Q: The target is an acetyltransferase from Alphaproteobacteria: MTAEPATPLNLDGYTDLPQGKIATIVTYLEMREPPARPPFQKPENWSLHRIDQDHPRYRALFRTIGEPWLWFSRAVMPDHELAAILDDPKVEAYALHDGEADVGLLELDFRTEGEAELAFLGLVPGFIGQGAGSFLMGEAIARAFANPVERFFVHTCTLDSPGALPFYMRSGFTPYRRAIEVADDPRLQGFLPMEAAAHIPVLGTPEQEKGASRPDTPFRRIQMS

The starting design is a 63-residue minibinder: MTEREQYILMLISEIEILSKQLAFVIRKFKESGGKNREEYIEGIKRLQRYLKEAIEELEEALK

A model of the two together, with the target as the first chain:
């Protein structure tokens, strides 16, 4: 069967996007050996919990952390698809708990032989600036290289927090690949509210169903994982 | 045991988790002394919306 022809990208100029699309620059970064890192003294009340088997906990945390950055795939994914990922023993998902609430997410993916992917790392808004990102990165590096991997990699894009790319580079990741990702705006598709990620203007007119319910059908993902 | 009962238990768990996250963000806002006020307020609004959605779905599921 034939594939639809790709829309050409103008490599030396502008390429107009259809209404309702968003575009981002994706940077891929890798680490081939653990860097020397000073020890992190975490507060006594912080604990890191495996949450692969606790799907409601995972969804709530993913949604809270990711909505400002248009993360939606795990939040809208049907339960059987989410279970197929999280129940795989080579996928490890953790919640950082501060003694009162889940405040951070760390997800590592070992499903590709010889590699570890930092699939998600993020904090709830009130937890930023307390060293938790550095703590989670240290835990991620330790876990990645406790396995026989040739590299630990991550990707981040221009829709993510502006601090993400510098943070990965300071943590010892080296950029090695860049791509353009074009996708339907999840807000116009009803996967996220129109007010999500207000710093990224919506271009297009939603004619979505009124009285929307929680999504429980498969939808396009905007992030690669 | 039933799919409906499993869905109800999922919603109850989600409401508990979101309530704790909301309490956390409110506490951090109060501790901030007004620093980053807009960010905290937006986080509170989002969590309130998530809770409202989950509560409404639970109410519907209990009918």

How does it sit on the target?

A: It is a helical design with no reliable placement on the target. None of these binders has been made or assayed, so all structures and outcomes are predictions.

Q: What does the binder change A54W do?

A: A54, in helix 2, has no dependable contacts. The mutant ranks lower than the start. Its placement is also uncertain, so the contacts offer no explanation.

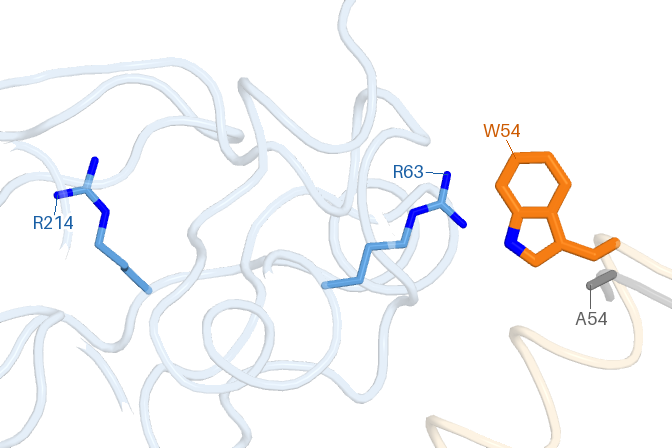
Binder change A54W is shown with the old side chain in gray, the new one in orange, and target residues R63 and R214 in blue. These views use one predicted model apiece and draw its polar contacts as dashes; the text follows the consensus of the predictions, so the two can differ.

Q: What about I17K with L18V?

A: Neither helix 1 residue has an established partner. Predicted binding is weaker, and the pose stays unresolved. The effects of the added charge and the shorter side chain cannot be separated.

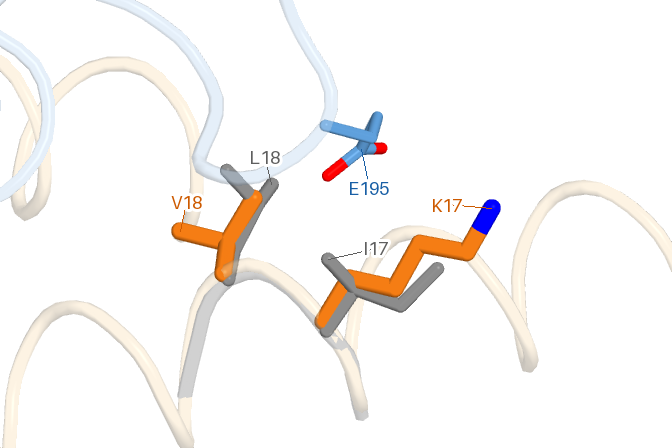
I17K and L18V are shown with target E195, the old binder overlaid on the new pose.

Q: And Y50D?

A: Y50, in helix 2, likewise has no clear contacts. Trading its ring for a small acid is computed to be unfavorable, with no trustworthy pose to show why.

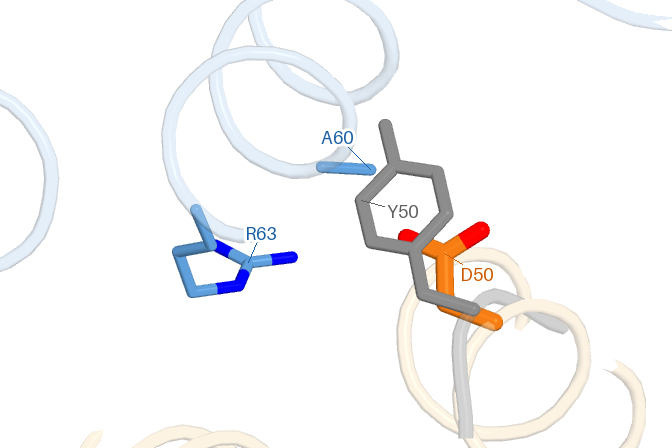
Y50D is shown with target A60 and R63, the old binder overlaid on the new pose.

Q: What happens with M10S?

A: M10, in helix 1, has no assignable partner either. This mutant ranks higher and becomes the best design so far. The binder now has a defined pose, in which S10 just grazes target P56. A smaller side chain may let the helix settle against the target.

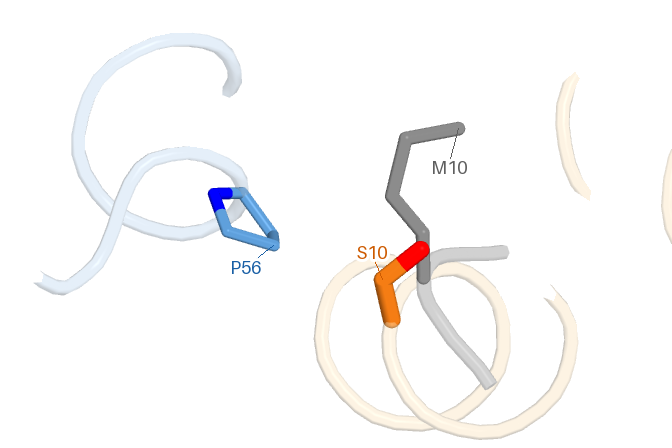
M10S is shown beside target P56.

Q: With S10 in place, what do I17T and R46F do?

A: I17 rests on target R57, and R46, in helix 2, lies against target E67 and P68. The mutant is expected to be a weaker binder, and its pose becomes uncertain. Either the polar threonine or the bulky ring could be responsible.

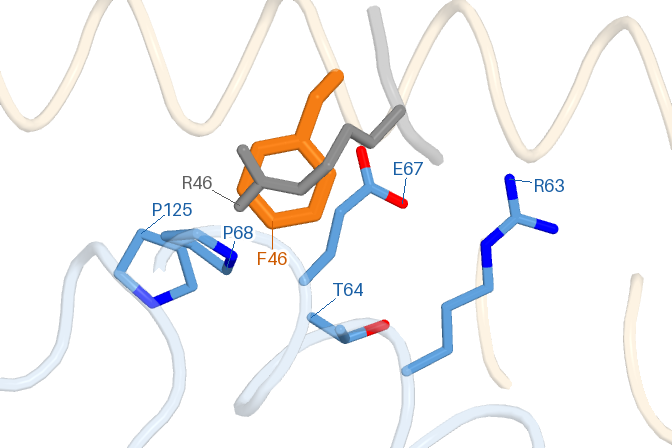
R46F is shown with target R63, T64, E67, P68 and P125.

Q: What about R49F?

A: R49, in helix 2, forms a salt bridge with target E67 and touches P193, though it sits near the target's positive R63. Predicted binding is far weaker, with no reliable pose. Losing the salt bridge probably outweighs any relief from repulsion.

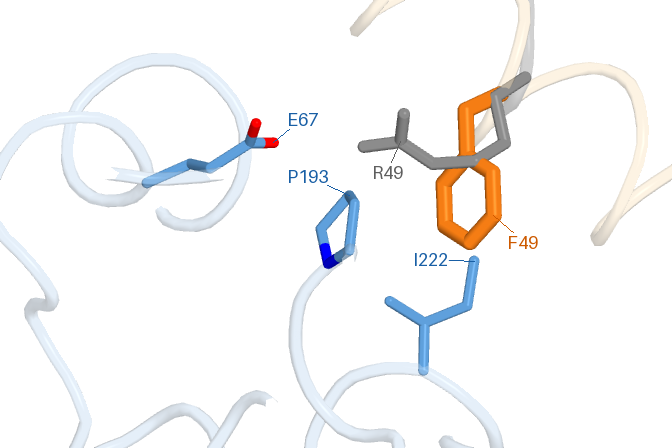
R49F is shown with target E67, P193 and I222.

Q: And E39L with Y40V?

A: In helix 2, E39 contacts target P125 and Y40 covers target G126. The mutant ranks far lower and cannot be placed with confidence. Valine may be too short to cover the glycine as a ring does, but its effect is not isolated.

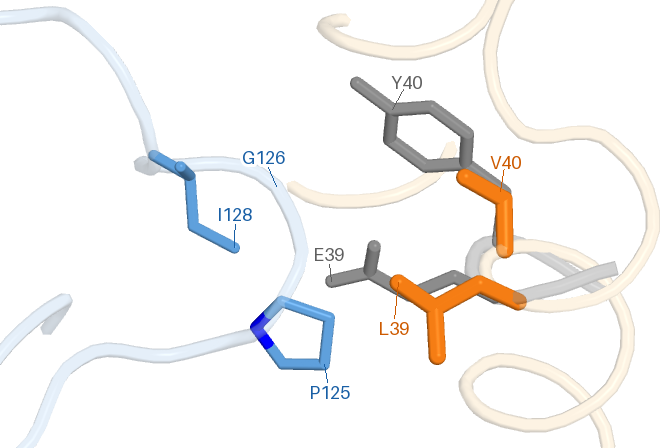
E39L and Y40V are shown with target P125, G126 and I128.

Q: How do R46D and L47M fare?

A: R46 lies on target E67 and P68, and L47 on target T64. The pair is computed to be highly unfavorable, and the pose is no longer clear. Aspartate could repel target E67, though methionine may also fit poorly.

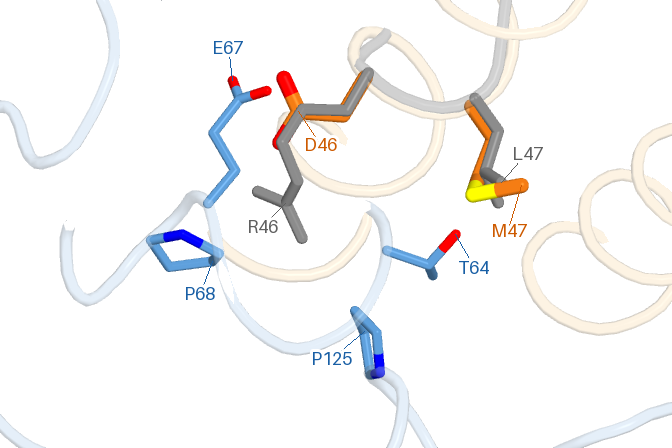
R46D and L47M are overlaid on the earlier pose, with target T64, E67, P68 and P125.

Q: What does E39F do alone?

A: E39 touches target P125. The mutant ranks lower and has no settled placement, which leaves the cause unclear.

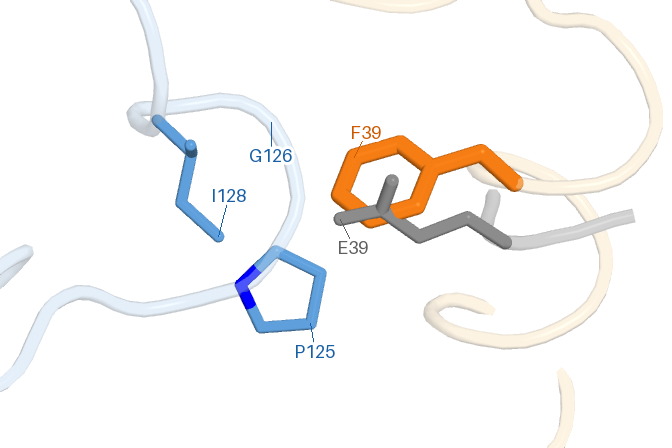
E39F is shown with target P125, G126 and I128.

Q: And F24Y?

A: F24, in helix 1, nestles among target D98, A101, V103, V124 and F127. Predicted binding is weaker, and the pose becomes doubtful. This largely nonpolar pocket may have no room or partner for a hydroxyl.

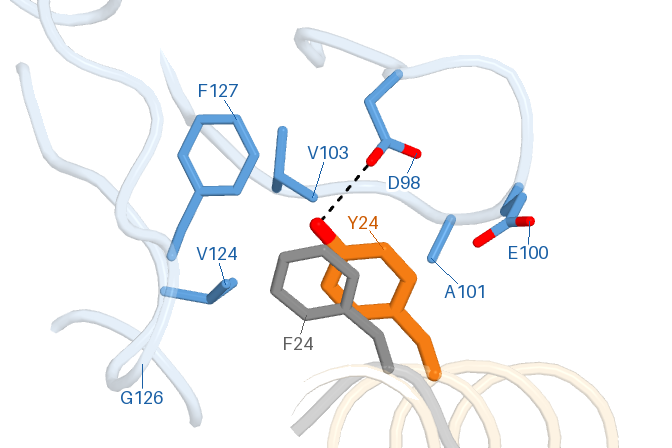
F24Y is shown with target residues including D98, A101, V103, V124 and F127.

Q: What about Q21I with R46I?

A: Q21, in helix 1, touches target T64 and hydrogen-bonds to it and to the backbone of target D102. R46 lies on target E67 and P68. The mutant is expected to be a stronger binder, and both changes are kept.

I21 meets target V124, while I46 retains the arginine's partners. Binder E14 gains a salt bridge to target R63 as binder E53 loses its own, and binder Y50 loses its contacts with target T64 and the R63 backbone. Better nonpolar packing may explain the gain, but neither change can be credited alone.

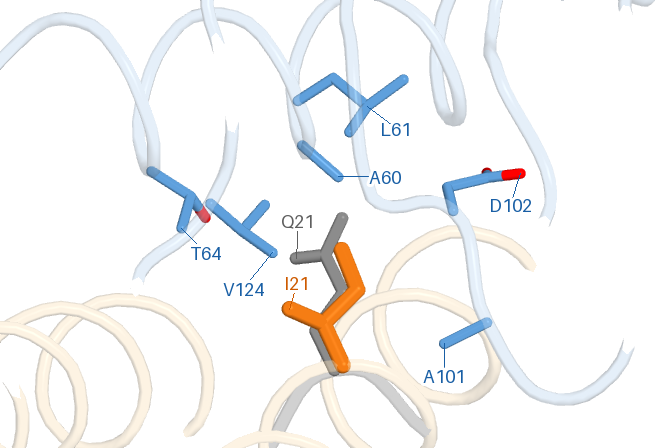
Q21I is shown with target A60, L61, T64, A101, D102 and V124.

Q: What does E39F do in this background?

A: E39 still touches target P125. The mutant ranks lower than the best design so far. F39 contacts both P125 and I128 on the target, so the contacts do not explain the drop. Touching more surface does not guarantee a better design.

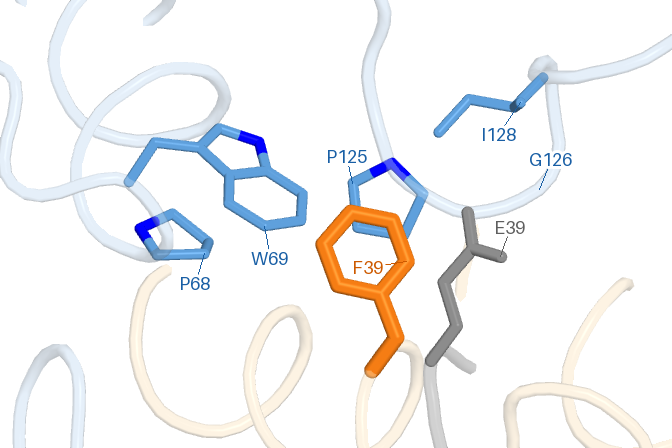
E39F is shown with target P68, W69, P125, G126 and I128.

Q: And I17A with E42Q?

A: I17 lies against target R57 and A60, and E42, in helix 2, against target P68. The pair is computed to be favorable and is carried forward. A17 keeps the R57 contact, Q42 only brushes P68, and binder I21 now reaches target L61. Alanine may let helix 1 seat better, or removing a negative charge in the region of target E67 may help.

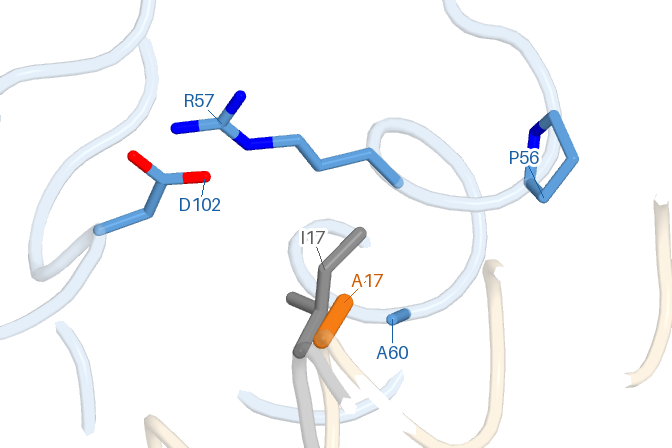
I17A is shown with target P56, R57, A60 and D102.

Q: What happens with L18W?

A: L18 rests on target A60. Predicted binding is stronger, making this the best design so far. W18 still lies on A60 and adds hydrogen bonds to its backbone and to target T64. Binder S10 and E14 now press against target P56, and binder K20 against target A101. The binder gives up E14's salt bridge, A17's contact with R57 and I21's with L61. Tryptophan probably suits this spot because it combines a broad nonpolar face with a hydrogen-bond donor.

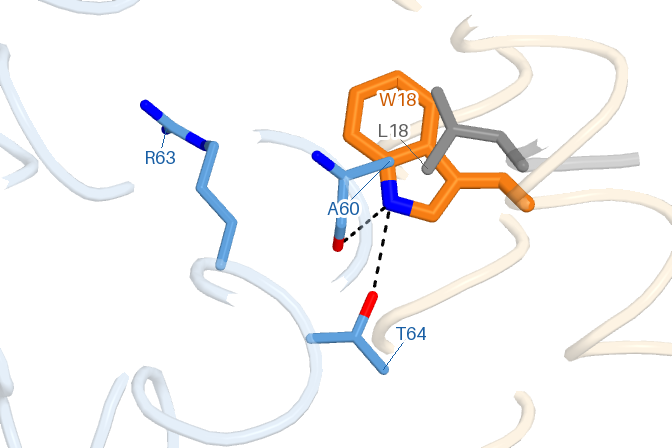
L18W is shown with target A60, R63 and T64.

Q: What about S10I?

A: S10 sits against target P56. The mutant ranks lower. I10 keeps that contact, and binder E39 and Q42 pick up target P125 and P68, but binder Y50 loses the hydrogen bond it had regained to the target's R63 backbone. Since serine also outranks methionine, bulk here may shift the binder unfavorably.

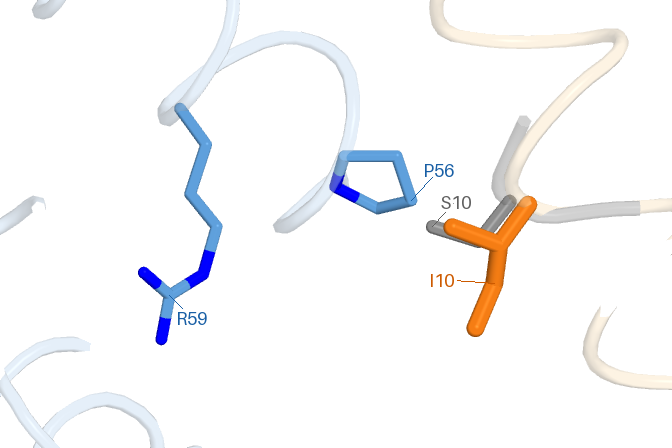
S10I is shown with target P56 and R59.

Q: And R49H?

A: R49 pairs with target E67 and touches P193. The mutant is expected to be a far weaker binder. H49 keeps P193 but loses the salt bridge, while binder W18 loses its hydrogen bonds and S10 leaves target P56. Binder W18, I21 and F24 gain contacts with target R63, L61 and A101, respectively, without making up the difference. Histidine is probably too short and too rarely charged to replace arginine.

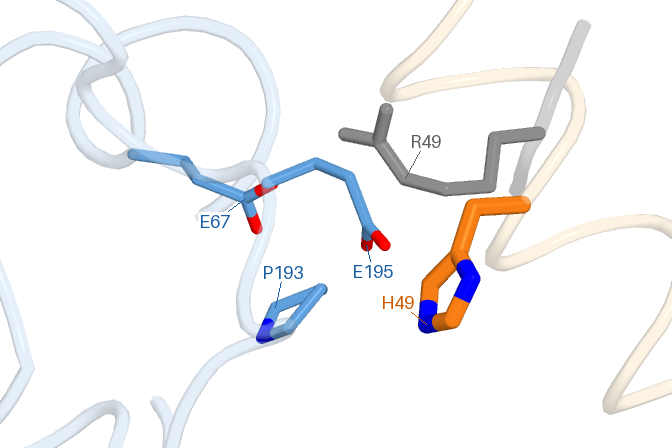
R49H is shown with target E67, P193 and E195.

Q: Which design is best overall?

A: The one carrying M10S, I17A, L18W, Q21I, E42Q and R46I ranks far higher than the start, and its interface is confidently predicted. Its sequence is: MTEREQYILSLISEIEAWSKILAFVIRKFKESGGKNREEYIQGIKILQRYLKEAIEELEEALK

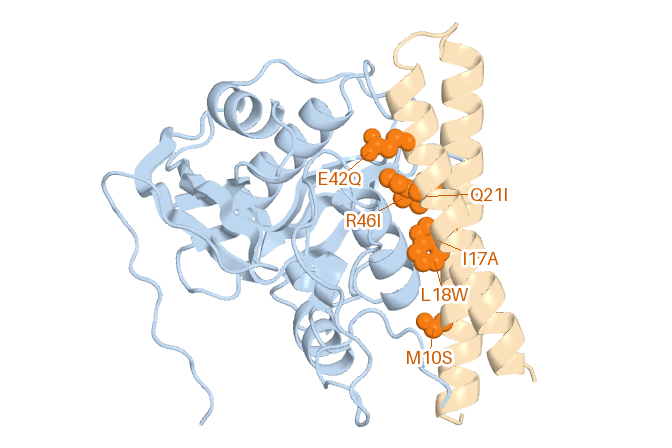
The final complex is shown with the target in pale blue, the binder in pale orange, and side chains that differ from the start as orange spheres.

Q: What does this target want from a binder?

A: On binder helix 1, the predictions favor a small residue at 10 against target P56, tryptophan at 18 against A60 and T64, and phenylalanine at 24 in the pocket formed by V103, V124 and F127. On helix 2, they favor arginine at 49, long and positive enough to pair with target E67. Isoleucines at 21 and 46, facing target V124 and P68, are supported only as a pair, as are alanine at 17 and glutamine at 42.

The modelled interface also places binder Y40 on target G126, L47 on target T64, and Y50 against target R63 and E67. Salt bridges join binder R27 to target D98 and E100, and binder E57 to target R221, though no mutant probes them.

The predictions argue against bulk at binder position 10, a hydroxyl on the ring at 24, phenylalanine at 39 and, especially, losing the arginine at 49. They also strongly disfavor E39L with Y40V, and R46D with L47M.